Biochemist: A leucine on one strand of our target, an adhesin from Methanobrevibacter sp., is met by both chains of an antibody Fv.

The target is: MLYIDNDNNITLTRSDNATLELTVKDDGMTYDFSNDLVQFTVKRNTVTETVIFQKTFTAGVILIEPSDTSTLNYTDLVYDVQLIKQGGGVYTVIPPRKFTIAEEVNFNVTG

The starting Fv is: VH: DVQLQESGPSLVKPSQTLSLTCSVTGDSITNGYWSWIRKFPGNRLEYMGYVGYDGSTYYNPSLKSRISITRDTSKNQYYLDLNSVTTEDTATYYCANGMFVYWGQGTLVTVSA VL: DIVLTQSPATLSVTPGNSVSLSCRASQSIEGNLHWYQQKSHESPRLLIKFASKLQSGIPSRFSGSGSGTDFTLSINSVETEDFGMYFCQQLQLESTTFGGGTKLEIK

Structure prediction before any mutation:
Amino acid sequence: MLYIDNDNNITLTRSDNATLELTVKDDGMTYDFSNDLVQFTVKRNTVTETVIFQKTFTAGVILIEPSDTSTLNYTDLVYDVQLIKQGGGVYTVIPPRKFTIAEEVNFNVTG
Amino acid sequence: DVQLQESGPSLVKPSQTLSLTCSVTGDSITNGYWSWIRKFPGNRLEYMGYVGYDGSTYYNPSLKSRISITRDTSKNQYYLDLNSVTTEDTATYYCANGMFVYWGQGTLVTVSA
Amino acid sequence: DIVLTQSPATLSVTPGNSVSLSCRASQSIEGNLHWYQQKSHESPRLLIKFASKLQSGIPSRFSGSGSGTDFTLSINSVETEDFGMYFCQQLQLESTTFGGGTKLEIK
């Protein structure tokens, strides 16, 4: 299950496949970022330097694969989206927001 | 028009520090990311790392304990220091912007006794 | 680390013929694959970005295709100025890697 709220906080069930599509607006108009490097970066929090995983948008989308989340020890992560123009300028498209890993609860677990 | 140019010594002795300068014109190094790349004999390219618009750095893990990338925004220059060099560090060194659209001409650095 | 494997290592071609160069990624990189040309005594030059998008100023005889792990650079009707090295790259600022290169030479 993938859920994105109005503030761009993401909840994704552990080990699920997800396709995330990005739309960038500039002055009410869709911005074409097909020439730009747009990176989706997940970290434990806003102060760590260690990247948990990173994806580059191609054709407006990224794919999150089961292996990206299956073995993580943390469920309350942060992500951002940064755009780097071909000329080098850097822009924050999505500032740090929550990336939460939801767990599947199995009520019929047997020992 | 963005231009980058490498400068520094062409010969360095083993165990010394290799130090290079990249001079940038046509844009400020406080905009975007600024990288170092090297090409070994035999044409293998290796990404070495960057310094960013905010002074943040990234270093290739293969070079982690030996590399430093710094900048001087007042001169619009950024720098590569590679410590404890060996003959295996002999390469052509390039600076480039973060999208690898603008490259310097490259400078050959030979490490030999 | 994402390893890019280019093949063949050397490709000999008579001008006027068409060629294809291969780049294979060790894991899926979707469309995040870029192609560079480097002639003798020159810096690398960007040809193709995001697998298939031709960079401004590059002749239309160059084209790129593929997604996921298998990518191809095609040169239709090779010209004498096309001889040199060709590199593929996956672009992430904190993990950029290059392929080992293909040398395109005159047959």

How should I read the comparisons?

Structural biologist: The structures, and every verdict on whether binding rises, falls or holds, are computed rather than measured. Each variant is built from the best design so far, the incumbent, and compared with it. Numbering is sequential along each chain. Binder residues carry VH or VL; unprefixed ones, like that leucine, L37, are the target's.

Biochemist: VL F50 rests against D36 and T58, and VL L91 against L37. Would a variant with VL F50L and VL L91M lose grip on the target?

Structural biologist: Yes, its predicted grip loosens sharply. No reliable bound arrangement emerges, so there are no new contacts to read. Either substitution might spoil a close fit.

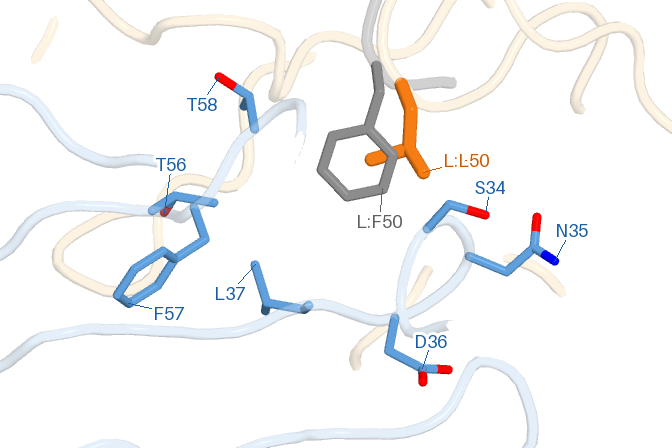
VL F50L is overlaid on the starting pose near D36 and T58, with the old side chain gray, the new one orange and target residues blue. Dashes in these pictures mark polar contacts in a single prediction; some don't hold up in repeat predictions, and the text doesn't count them.

Biochemist: VL L93 touches L37 and I84, and its backbone hydrogen-bonds to Q39. How would binding shift with VL L93V plus VL F50Y, at the ring beside D36 and T58?

Structural biologist: It is predicted to weaken greatly, leaving the placement uncertain. The added hydroxyl may crowd the target, or valine may fall short of L37; the pair cannot tell us which.

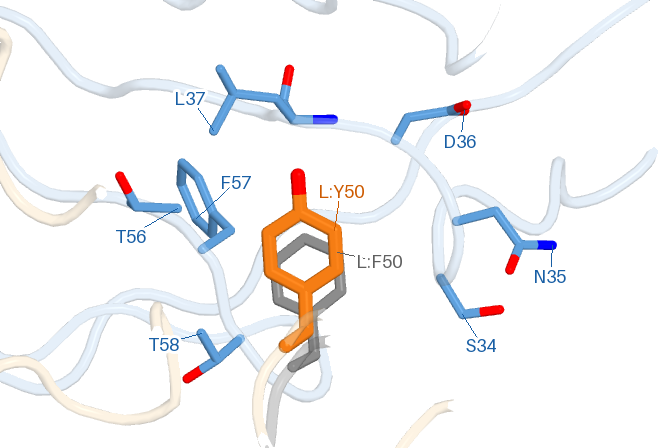
VL F50Y is overlaid on the starting pose near N35, D36 and T58.

Biochemist: VL E30 lies against L63 and hydrogen-bonds to its backbone, while VL E94 grazes V51 and Q54. Do VL E30I and VL E94T make a weaker or stronger partner?

Structural biologist: Stronger, the prediction says, and this becomes the incumbent. VL I30 meets V61 and L63. VL T94 sits against Q54, hydrogen-bonding through both side chain and backbone. Elsewhere, the VL L93 backbone gains a bond to Q54, VH Y53 gains one to Q82, and VL F50 replaces VL K53 against N35. A hydrophobic side chain plausibly suits the V61 and L63 patch, and a small hydroxyl suits the Q54 amide, though neither substitution earns the credit alone.

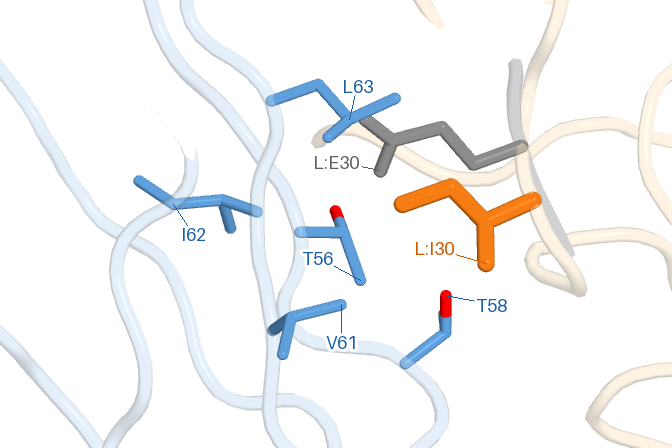
VL E30I is shown with T58, V61, I62 and L63.

Biochemist: With VL I30 on V61 and L63, does VL I30V leave binding intact?

Structural biologist: Yes, modelled binding is essentially untouched. Valine keeps L63 but no longer reaches V61, suggesting that the latter contact is dispensable. The incumbent retains isoleucine.

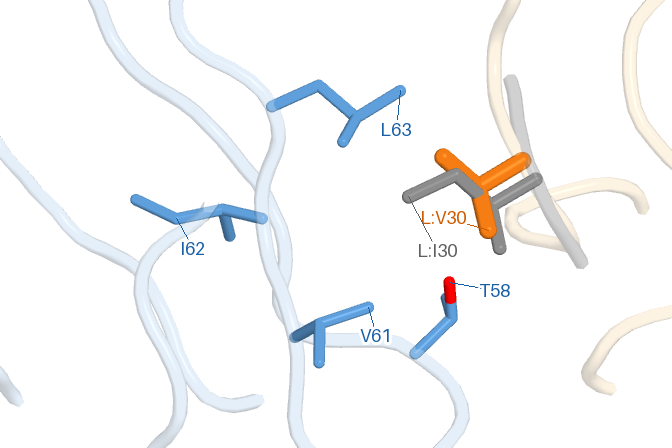
VL I30V is shown beside V61 and L63.

Biochemist: VH V101 leans on Q86. Would you categorise VH V101E as affinity-enhancing, affinity-reducing or affinity-neutral?

Structural biologist: Strongly affinity-reducing, by prediction, with no dependable pose. Glutamate could in principle bond to glutamine, but partly burying a charge where a compact valine fits probably costs too much.

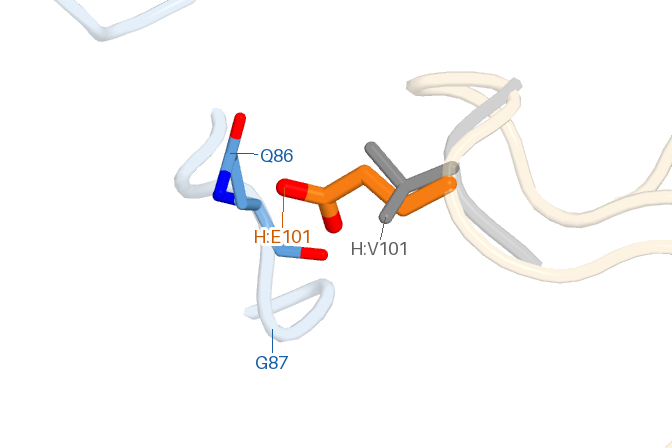
VH V101E is overlaid on the incumbent's pose near Q86 and G87.

Biochemist: VL F50 now covers N35, D36 and T58. True or false: with VL F50R, the Fv no longer binds as well as the incumbent.

Structural biologist: True, it is expected to bind far less well, and it cannot be placed reliably. A salt bridge to D36 looks tempting, but this surface seems to prefer a flat, uncharged ring.

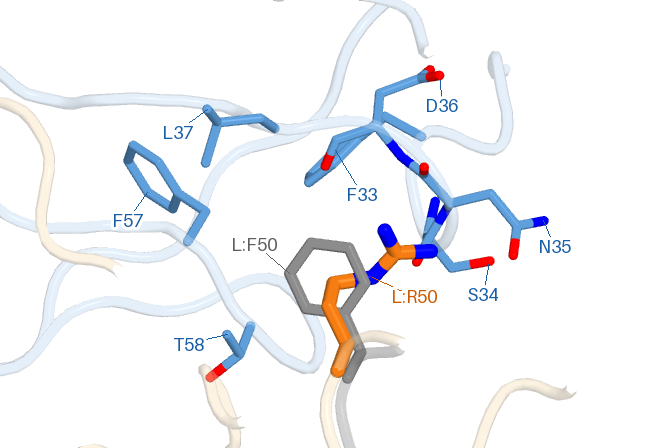
VL F50R is overlaid on the incumbent's pose near N35, D36 and T58.

Biochemist: VH Y102 only brushes Q86. Would the VH Y102T variant lose grip?

Structural biologist: Yes, its computed grip loosens greatly, and no convincing complex forms. So faint a contact does not explain that. Perhaps the tyrosine supports the shape of CDR-H3.

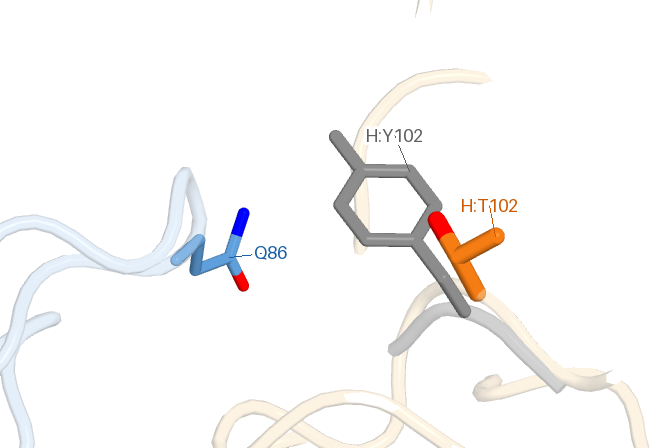
VH Y102T is overlaid on the incumbent's pose near Q86.

Biochemist: Back at the ring on N35, D36 and T58, how would binding shift with VL F50L alone?

Structural biologist: It would weaken severely, according to the prediction, with no trustworthy contacts to describe. This substitution is therefore damaging without VL L91M. Leucine is hydrophobic too, so the ring's breadth and shape probably matter.

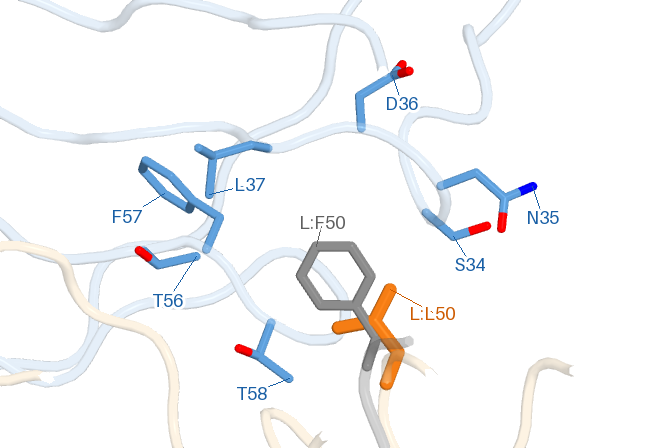
VL F50L is shown with N35, D36 and T58.

Biochemist: VL Q92 skims Q39, Q54, K55 and T56. Is the VL Q92I variant a weaker or stronger partner?

Structural biologist: Stronger, it appears from the modelling, and it becomes the incumbent, carrying VL I30 and VL T94 along. VL I92 settles against Q54, while VH Y33 loses touch with V90. A branched, less flexible side chain may offer Q54 a firmer surface and steady CDR-L3.

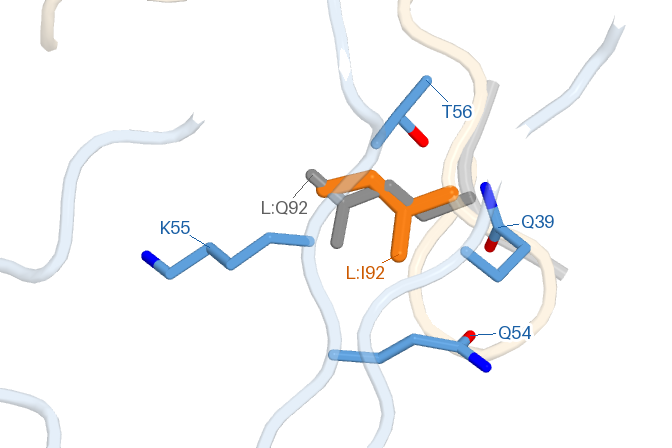
VL Q92I is shown with Q39, Q54, K55 and T56.

Biochemist: VH Y33 hydrogen-bonds to Q82 and lies across Q82 and I84; VL G31 now scarcely reaches T58. Does combining VH Y33Q with VL G31N leave binding intact?

Structural biologist: No, predicted binding is badly impaired and the pose is unresolved. Glutamine can hydrogen-bond but lacks the ring's packing surface, and asparagine may not fit where glycine does. Either could be responsible.

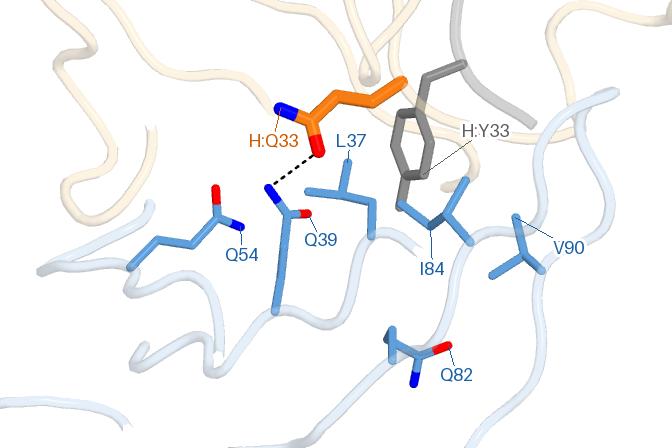
VH Y33Q is shown with Q82, I84 and V90.

Biochemist: VL K53 currently touches S34. Is VL K53L affinity-enhancing, affinity-reducing or affinity-neutral?

Structural biologist: It is computed to be heavily affinity-reducing, with no clear docking position. Leucine may suit this polar edge poorly, although the modest S34 contact hardly accounts for so large a loss.

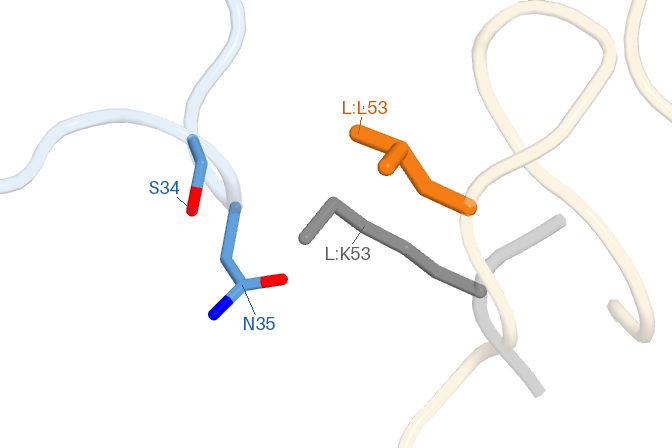
VL K53L is shown beside S34 and N35.

Biochemist: VL I92 rests on Q54. True or false: VL I92T binds less well than the incumbent.

Structural biologist: True, far less well in the prediction, and without a credible pose. Threonine is also branched next to the backbone, so branching alone seems insufficient; its hydroxyl may land where a nonpolar group is needed. Polarity cannot be the whole story, since the original glutamine supports a bound pose.

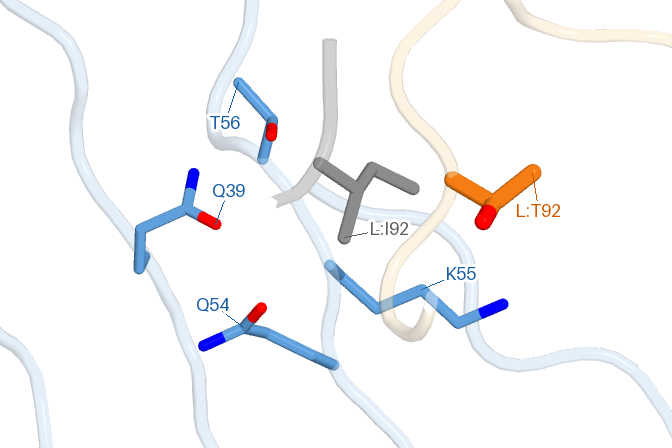
VL I92T is overlaid on the incumbent's pose near Q39 and Q54.

Biochemist: VH N31 grazes G88. VL T94 contacts V51 and Q54, bonding to Q54 by side chain and backbone. Would VH N31K with VL T94K lose grip?

Structural biologist: Yes, the modelled grip loosens. VH K31 still only grazes G88. VL K94 keeps the packing and backbone bond, but the side-chain bond to Q54 disappears, as does the VL L93 backbone bond to Q54. That points toward the loss of threonine, without isolating it.

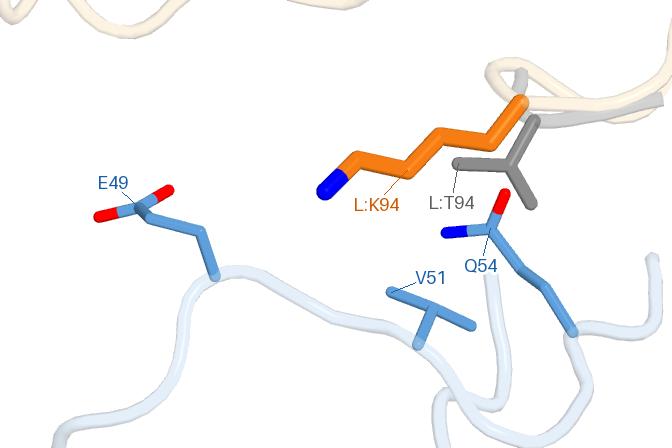
VL T94K is shown with E49, V51 and Q54.

Biochemist: VH S56 makes glancing contact with E49. How would binding shift if the Fv took on VH S56N?

Structural biologist: Predicted binding hardly shifts, so the incumbent stands. Asparagine lies more fully against E49, but extra contact at the rim apparently adds little.

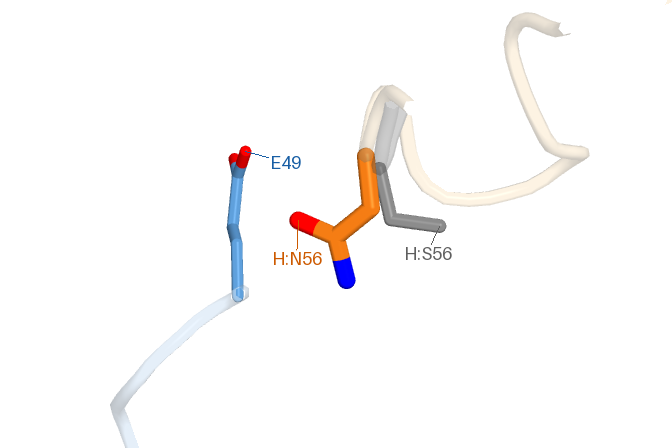
VH S56N is shown beside E49.

Biochemist: VH G32 shares a backbone-to-backbone hydrogen bond with G88, and VH M99 touches L37 and Q86. Do VH G32Y and VH M99L give a weaker or stronger partner?

Structural biologist: Apparently neither, as modelled, so they are not carried forward. VH Y32 spreads over I84, K85, G88 and G89, bonding to the K85 backbone instead of G88. VH L99 keeps L37 and Q86 and adds I84. VH Y33 also regains V90, and VL Q55 bonds to Q86. Those gains do not explain the tie, though losing the G88 bond might offset them.

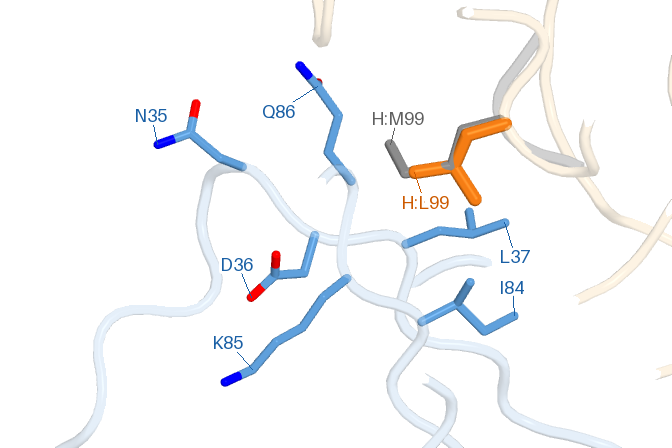
VH M99L is shown with L37, I84 and Q86.

Biochemist: Consider VL I92 again, against Q54. How would you categorise the effect of VL I92V on affinity?

Structural biologist: Affinity-neutral by prediction, and isoleucine stays. Valine still meets Q54. It is nearly threonine's shape, with a methyl in place of the hydroxyl, which strengthens the inference that a branched side chain here should be nonpolar.

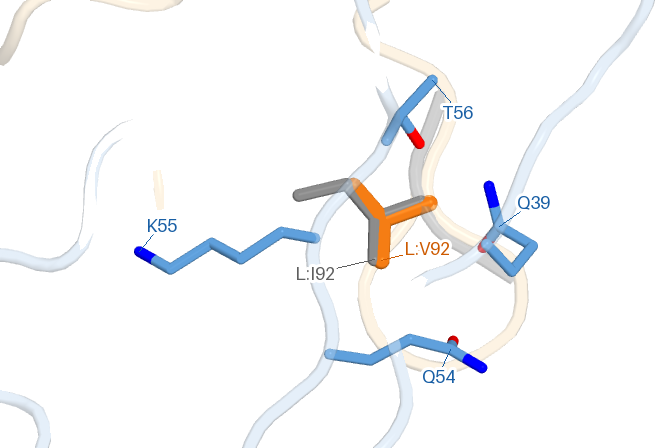
VL I92V is shown with Q39, Q54 and T56.

Biochemist: VL K49, in the framework, hydrogen-bonds to Q86. VL L93 presses on L37 and Q39, with backbone bonds to Q39 and Q54. Are VL K49T and VL L93D together affinity-enhancing, affinity-reducing or affinity-neutral?

Structural biologist: Affinity-reducing, by a large predicted margin. VL T49 makes no consistent contact, and VL D93 merely brushes Q54 and K55. VH Y33 loses its Q82 bond and VL F50 leaves N35 and D36. New contacts, from VH Y53 to Q82 and VL N32 to T58, do not compensate. Threonine is probably too short to reach Q86, and aspartate ill suited to hydrophobic L37, but their shares cannot be separated.

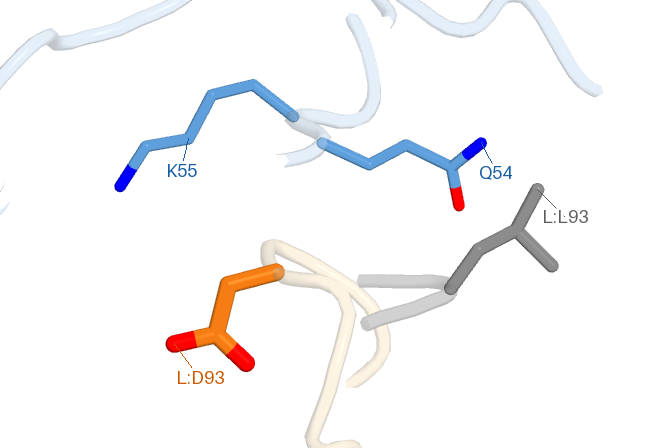
VL L93D is shown near Q54 and K55, with the incumbent overlaid on the variant's pose.

Biochemist: Which design comes out best overall?

Structural biologist: The one carrying VL E30I, VL Q92I and VL E94T, with VH unchanged. It is predicted to bind far better than the start, and its interface is modelled with confidence.

Its sequence is: VH: DVQLQESGPSLVKPSQTLSLTCSVTGDSITNGYWSWIRKFPGNRLEYMGYVGYDGSTYYNPSLKSRISITRDTSKNQYYLDLNSVTTEDTATYYCANGMFVYWGQGTLVTVSA VL: DIVLTQSPATLSVTPGNSVSLSCRASQSIIGNLHWYQQKSHESPRLLIKFASKLQSGIPSRFSGSGSGTDFTLSINSVETEDFGMYFCQQLILTSTTFGGGTKLEIK

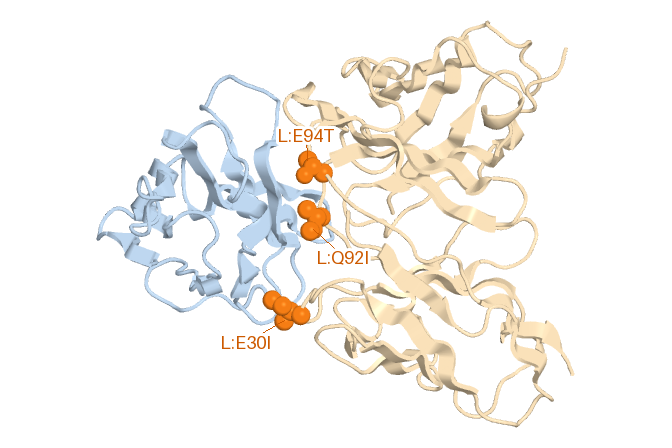
The whole final complex shows the target in pale blue and the binder in pale orange, with the side chains from VL E30I, VL Q92I and VL E94T as orange spheres.

Biochemist: So what does this target want from a binder?

Structural biologist: The predictions favor a CDR-L3 fitted closely around Q54: isoleucine or valine at VL 92, and a small hydrogen-bonding threonine at VL 94. Alongside them, VL L91 and VL L93 cover L37 while their backbones bond to the target. At VL 30, isoleucine or valine suits the hydrophobic patch around L63.

They also favor keeping the plain aromatic ring of VL F50 against N35 and D36, VL K53 by S34, and compact VH V101 against Q86, with VH Y102 beside it. The best design retains VH Y33 and VH Y53 bonding to Q82 and VL K49 reaching Q86, though no variant isolates their contributions. VH 99 takes a hydrophobic side chain over L37, either methionine or, when paired with VH G32Y, leucine.

The predictions argue against replacing VL F50, putting glutamate at VH 101 or threonine at VL 92 and, less certainly, aspartate at VL 93 or lysine at VL 94. Added contact alone does not promise better predicted binding, and a residue that scarcely touches the target may still be needed.